# An antibody meets a gibberellin regulated protein

A single proline sits in a loop at this site on a gibberellin regulated protein from Pentapetalae, among glycines, cysteines and charged side chains. Our binder is an antibody Fv, with each chain numbered sequentially.

Target: MAVVELSIAGGEGSVPIAECPSACSVRCSATHHRGQCMDVCIDCCGKCLCVPSGTIGHKDECPCYRDMKTKEGLPKCP

Starting design: VH: QVQLQQSDAELVKPGASVKISCKASGYDFDRVFMHWVKQKPEQGLEWIGYINSYNGSTKYNEKFKGKATLTADKSSSTAYMQLNSLTSEDSAVYFCKMSPEGYWGQGTTLTVSS VL: DIVMTQSQKFMSTSLGNRVSVTCKASQNVNKRVAWFQQKPGQSPKTLIYSASKRNSGVPDRFTGSGSGTDFTLTINNVQSEDLAEYFCQQHGSSPYTFGGGTKLEIK

Predicted starting complex, target first:
Amino acid sequence: MAVVELSIAGGEGSVPIAECPSACSVRCSATHHRGQCMDVCIDCCGKCLCVPSGTIGHKDECPCYRDMKTKEGLPKCP
Amino acid sequence: QVQLQQSDAELVKPGASVKISCKASGYDFDRVFMHWVKQKPEQGLEWIGYINSYNGSTKYNEKFKGKATLTADKSSSTAYMQLNSLTSEDSAVYFCKMSPEGYWGQGTTLTVSS
Amino acid sequence: DIVMTQSQKFMSTSLGNRVSVTCKASQNVNKRVAWFQQKPGQSPKTLIYSASKRNSGVPDRFTGSGSGTDFTLTINNVQSEDLAEYFCQQHGSSPYTFGGGTKLEIK
């Protein structure tokens, strides 16, 4: 059904890479900067195989995604 | 071309430990969740656990906690599974499997014999 | 643990026929089911992931269907090289359990 089910079921390691664009489309659906959000989300999803549910919050569902940092030490994943 | 190359077959005595390797090539290792699977000749497949090659985090089937230890080395793009305190019940073929692409290693046969 | 049941341990068919291998999960696993083919003496090969998505290089005569608890792998136009054992696996909830396998014989 909805892409949200992919980010909830199984947690980290459960999202096939081919499904990252769909999961990120949902995650990035509320931002003015969708292109930038999608690029970063897909990179994060490729490493964590998990995207938090909804458009904001819920990052405890995906600790890898939650804890990923930029080179500058700032939170990376939207 | 994605390949998972596992280390050679092992013949060991009970009580010993063994470390099986699985080298990934043709794929970004930071995107690899390496799963390990046990197969005995007359039994099905059992999921042992995975390691996230990016950050080193692991998840284990409760049945294999204490038996198996999963590690990874980014510099060599190699995942490892150590099996401890071996008994004849540990004799099996062990596979590494890459998620989510579904590529499998060729298998490593472990024989535990007195 | 989620139990994956393949009720048919053995199946026989003829070249060109259509065969369906079934797998039932003890709990809802949504679409988080994969199907593997294992030929004698070889490692498994992934056929289907996410219930219905064909893995790269897999012929389109292999199809997957189902959601929730009931899943089916269908092989159309069975070929001699399809002699193998077929396993389902759920990847929705740890531990990621496998079905017991279904051995397909080609008469």

The structures and binding outcomes here are all computed predictions, and none is an experimental measurement. Each trial applies one or more swaps to the incumbent, the best design so far.

## The heavy-chain loops and the light-chain edge

Problem: Heavy-chain Asn55 grazes target Cys64. What is Asn55Phe likely to do to binding?

Solution: Likely diminish it. The variant has no reliable pose, so the cause is unclear.

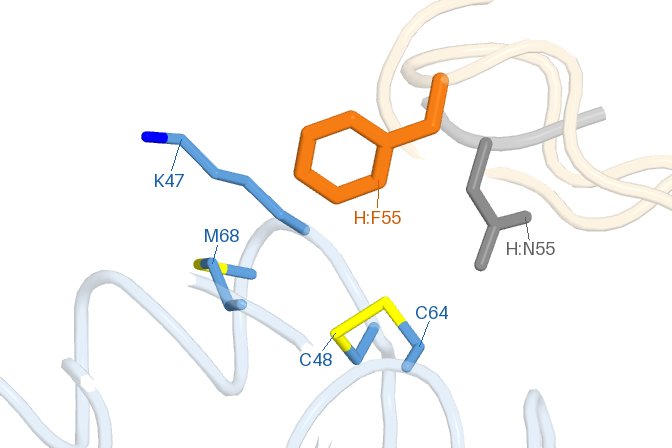
Heavy-chain Asn55Phe near target Cys64 and Met68, with the old side chain gray, the new one orange and target residues blue. These views use one predicted model apiece and draw its polar contacts as dashes; only those that persist from model to model count as bonds in the text.

Problem: Heavy-chain Asp30 brushes target Lys47, and light-chain Ser50 hydrogen-bonds to target Glu19. Does Asp30Phe/Ser50Lys hurt or help?

Solution: It is predicted to hurt badly. Neither new side chain can be placed with confidence, and neither can be blamed alone.

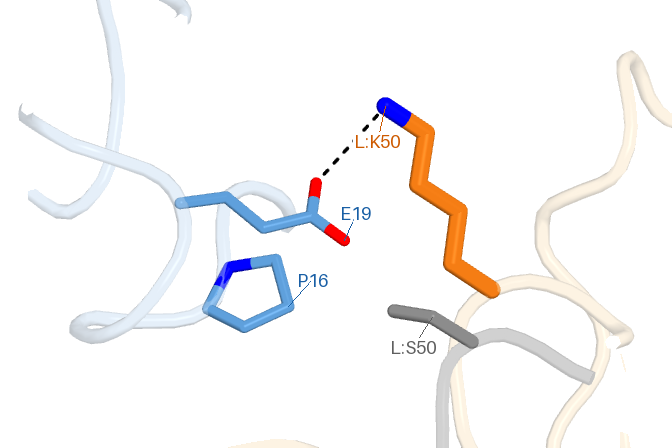
Light-chain Ser50Lys with target Pro16 and Glu19.

Problem: Heavy-chain Arg31 rests against target Ile17 and Gly46 and salt-bridges to Asp43, while heavy-chain Ser99 just reaches target Leu49. Could Arg31Asn/Ser99Asn cost the binder some grip?

Solution: No, the modelled grip tightens, and both swaps carry forward. Asn31 keeps the packing and trades the salt bridge for a hydrogen bond to target Gly46's backbone. Asn99 settles against target Leu49.

Elsewhere, heavy-chain Asn52 bonds to target Lys47's backbone, heavy-chain Pro100 meets target Ser14, and light-chain His91 replaces light-chain Arg32 in bonding to that serine's backbone. A closer overall fit may explain the gain, which belongs to the pair.

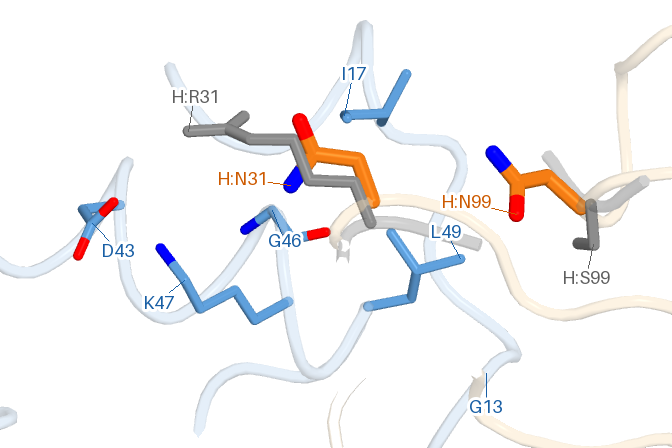
Heavy-chain Arg31Asn/Ser99Asn with target Ile17, Asp43, Gly46 and Leu49.

## Along the target from Glu12 to Glu19

Problem: Light-chain Arg32 forms a salt bridge with target Glu19. A basic question: what does Arg32Asp do to affinity?

Solution: It sharply reduces predicted affinity. No dependable pose emerges, but an acid facing a glutamate plausibly turns attraction into repulsion.

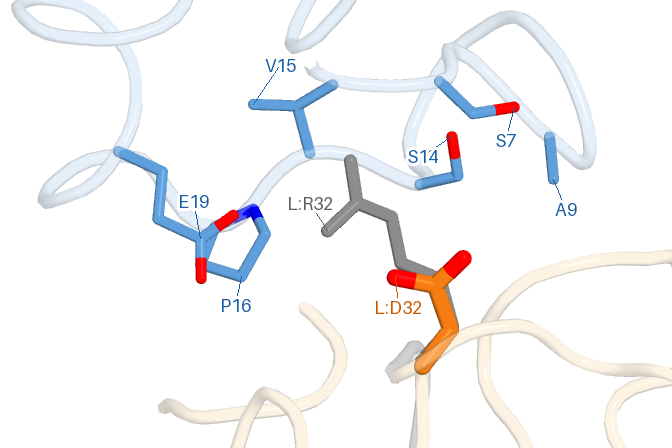
Light-chain Arg32Asp, laid onto the earlier design's pose, with target Ser14 and Glu19.

Problem: Heavy-chain Tyr50 hydrogen-bonds to target Glu12's backbone. Does Tyr50Leu cost us anything?

Solution: Yes, much of the predicted binding is lost. Leucine only skims that glutamate. It lacks both the hydroxyl and the broad ring, which may help shape the binding surface.

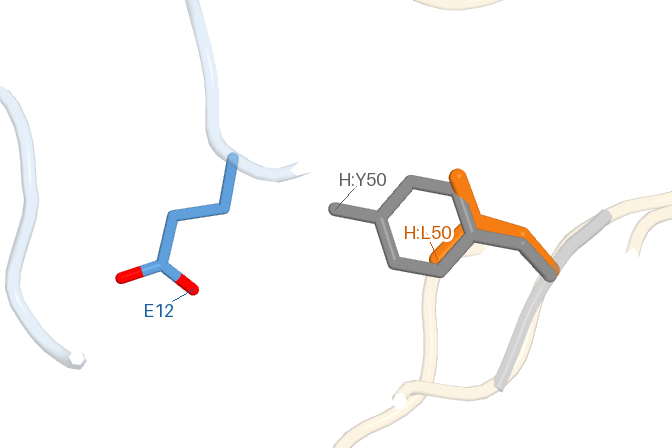
Heavy-chain Tyr50Leu with target Glu12.

Problem: Heavy-chain Phe33 lies against target Glu12, Gly13, Cys48 and Leu49. What is Phe33Ile likely to do to binding?

Solution: Likely diminish it greatly. The pose is uncertain, but a short, branched side chain probably cannot span two stretches of target as the flat ring does.

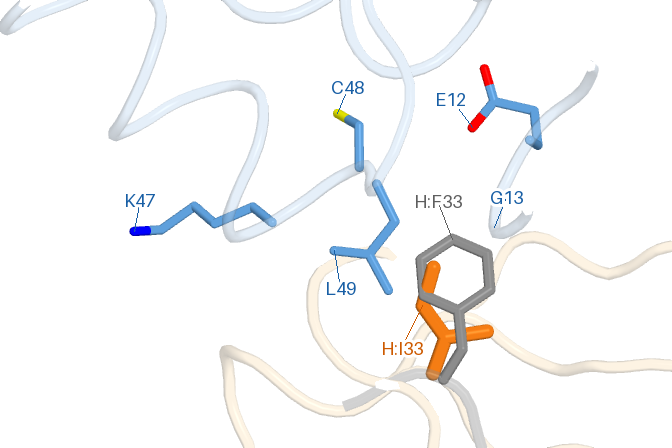
Heavy-chain Phe33Ile with target Glu12, Gly13, Cys48 and Leu49.

Problem: Heavy-chain Pro100 leans on target Ser14. Does Pro100Asn hurt or help?

Solution: It helps predicted binding and joins the incumbent. Asn100 hydrogen-bonds to target Gly13's backbone. Unlike proline, asparagine can donate hydrogen bonds, which may suit an exposed glycine loop.

The gain comes despite losses. Heavy-chain Tyr50 and light-chain His91 give up their bonds to the target backbone, and light-chain Arg32 loses its salt bridge.

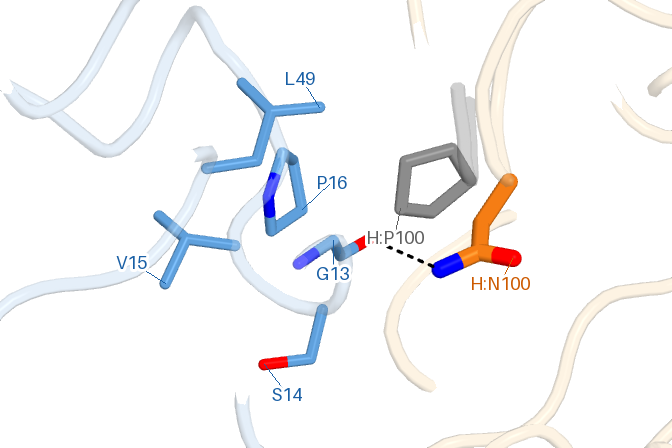
Heavy-chain Pro100Asn with target Gly13 and Ser14.

Problem: Light-chain Tyr49, a framework residue, presses against target Pro16. Could Tyr49Asp cost some grip?

Solution: Yes, the computed grip loosens drastically. There is no trustworthy pose, but aromatic rings pack well against proline, and a small charged group is probably a poor substitute.

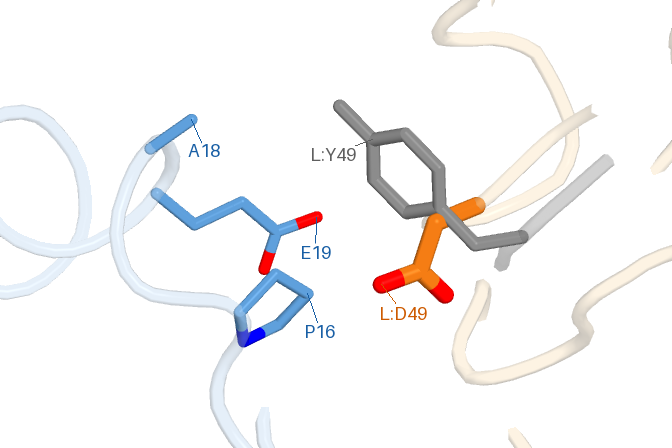
Light-chain Tyr49Asp with target Pro16 and Glu19.

## Around target Lys47 and Ile17

Problem: Heavy-chain Tyr54 rests on target Lys47 and Met68. What does Tyr54Arg do to affinity?

Solution: It reduces predicted affinity steeply. The pose is unresolved, though losing the ring while bringing positive charge toward a lysine is a plausible cause.

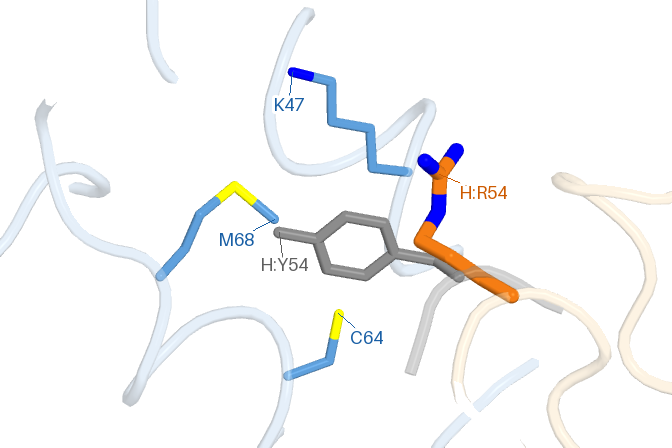
Heavy-chain Tyr54Arg with target Lys47, Cys64 and Met68.

Problem: Heavy-chain Glu101 contacts target Pro16 and hydrogen-bonds to target Ile17's backbone. Does Glu101Gln cost us anything?

Solution: Yes, a great deal of modelled binding. Glutamine keeps the proline contact but loses the hydrogen bond, and heavy-chain Asn31 loses its bond to target Gly46 too. The charged carboxylate is probably the better partner for a backbone NH.

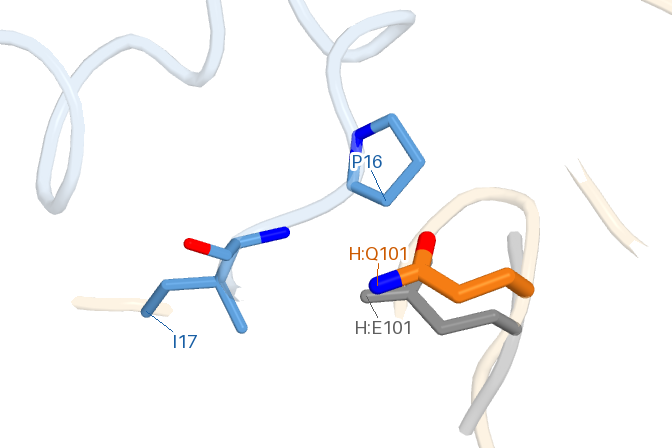
Heavy-chain Glu101Gln with target Pro16 and Ile17.

Problem: Heavy-chain Asn31 touches target Ile17 and bonds to target Gly46's backbone, while heavy-chain Asn52 bonds to target Lys47's backbone. What is Asn31Trp/Asn52Glu likely to do to binding?

Solution: Likely diminish it severely. No clear pose results. Tryptophan may be too bulky, and glutamate cannot donate a hydrogen bond as asparagine can, but their effects cannot be separated.

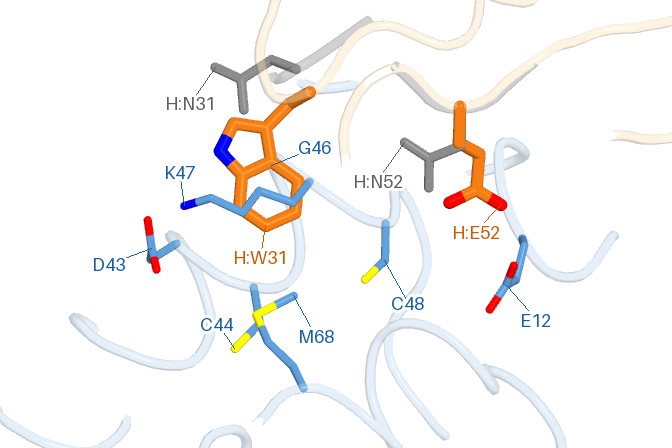
Heavy-chain Asn31Trp/Asn52Glu, laid onto the earlier design's pose, with target Gly46 and Lys47.

## The light-chain loops

Problem: Light-chain Tyr96 makes only glancing contact with target Glu12. Does Tyr96Asp hurt or help?

Solution: It is predicted to help, so the swap is kept. Asp96 has no lasting target contact, while light-chain His91 now nestles against target Ser14. The effect may be indirect, as these contacts do not really explain it.

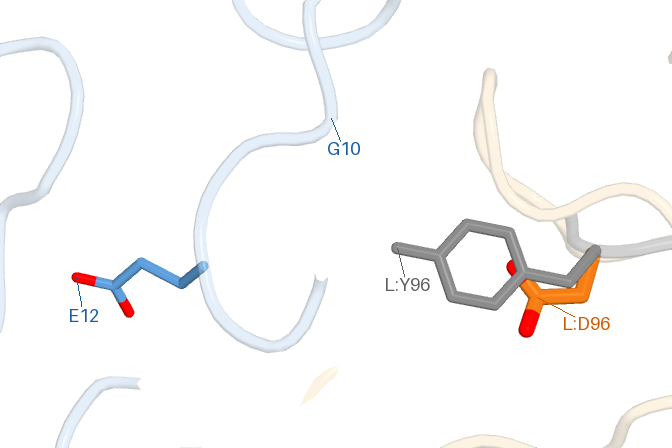
Light-chain Tyr96Asp with target Gly10 and Glu12.

Problem: Light-chain Ser50 now only brushes target Pro16 and Glu19. Could Ser50Val cost some grip?

Solution: No, the predicted grip stays about as before, and the incumbent stands. Valine sits against the proline, apparently adding too little to matter.

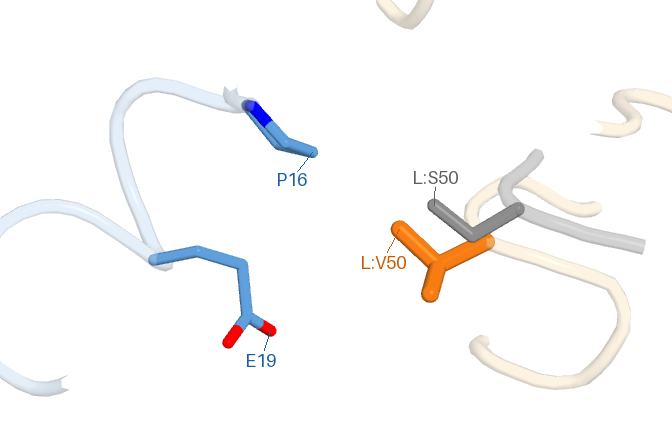
Light-chain Ser50Val with target Pro16 and Glu19.

Problem: Light-chain Arg32 now just grazes target Ile8 and Ser14. What does Arg32Tyr do to affinity?

Solution: It leaves expected affinity roughly alone, so arginine stays. Tyrosine lies against target Ala9 and Gly10 and bonds to the alanine's backbone. With the salt bridge already gone, there may be little to lose, and the new contacts bring no clear benefit.

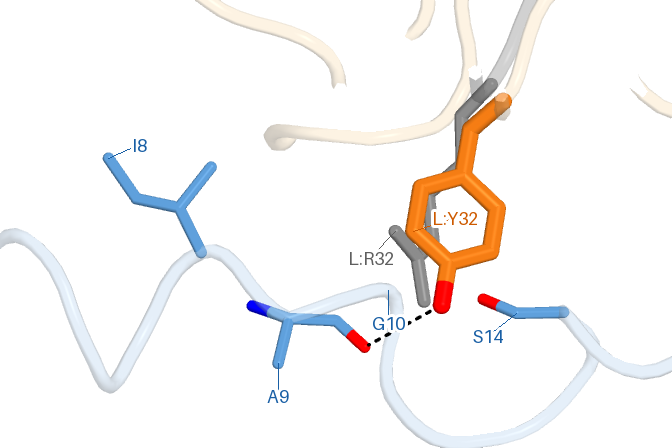
Light-chain Arg32Tyr with target Ile8, Ala9, Gly10 and Ser14.

## The heavy chain opposite target Glu12

Problem: Heavy-chain Phe33 still spans target Glu12, Gly13, Cys48 and Leu49. Does Phe33Leu cost us anything?

Solution: Yes, predicted binding falls a long way. Of those partners, only target Leu49 remains, although light-chain Arg32 gains contact with target Ser14. Alongside the isoleucine result, this suggests that the ring's shape matters beyond its hydrophobicity.

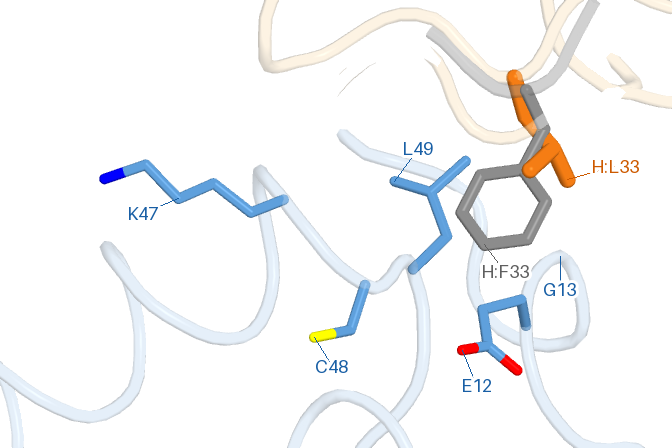
Heavy-chain Phe33Leu with target Glu12, Gly13, Cys48 and Leu49.

Problem: Heavy-chain Tyr50 now scarcely reaches target Glu12. What is Tyr50Pro likely to do to binding?

Solution: Likely diminish it. Proline makes no persistent target contact. Since the tyrosine's hydrogen bond is already gone, this loss and the one with leucine may reflect a structural role for the ring.

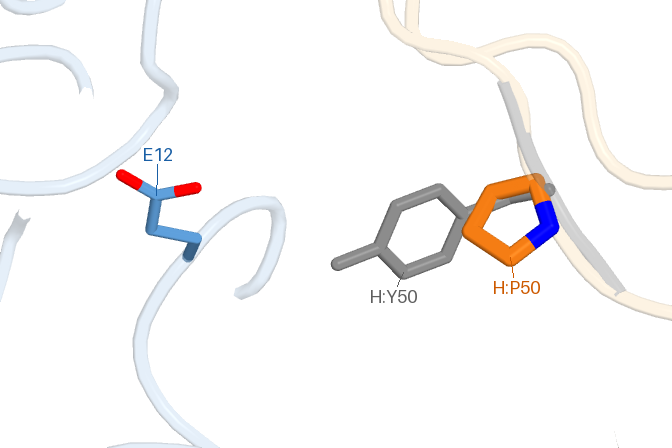
Heavy-chain Tyr50Pro with target Glu12.

## The whole interface

The best design carries heavy-chain Arg31Asn/Ser99Asn/Pro100Asn and light-chain Tyr96Asp. It is predicted to bind far better than the starting design, with a confidently modelled interface.

Final design: VH: QVQLQQSDAELVKPGASVKISCKASGYDFDNVFMHWVKQKPEQGLEWIGYINSYNGSTKYNEKFKGKATLTADKSSSTAYMQLNSLTSEDSAVYFCKMNNEGYWGQGTTLTVSS VL: DIVMTQSQKFMSTSLGNRVSVTCKASQNVNKRVAWFQQKPGQSPKTLIYSASKRNSGVPDRFTGSGSGTDFTLTINNVQSEDLAEYFCQQHGSSPDTFGGGTKLEIK

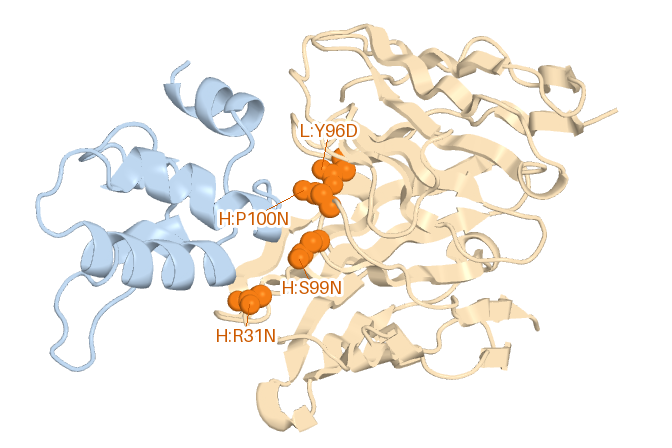
The final complex, with the target pale blue, the binder pale orange and the changed side chains as orange spheres.

The predictions favor aromatic rings at the main packing sites: heavy-chain Phe33 across target Glu12, Gly13, Cys48 and Leu49, heavy-chain Tyr54 on target Lys47 and Met68, and light-chain Tyr49 on target Pro16. They also favor keeping heavy-chain Tyr50, despite its faint contact.

Around those rings, they favor polar residues that reach the target's backbone. Heavy-chain Asn31, Asn52, Asn100 and Glu101 bond to target Gly46, Lys47, Gly13 and Ile17, respectively. Heavy-chain Asn99 adds packing against target Leu49, and light-chain Lys53, never swapped, salt-bridges to target Glu19.

The light-chain loops look more tolerant, accepting valine at 50 and tyrosine at 32, and preferring aspartate to tyrosine at 96. The predictions argue against aspartate at light-chain 32, against neutralizing heavy-chain Glu101, and against trading the key rings for the aliphatic or charged side chains tried here.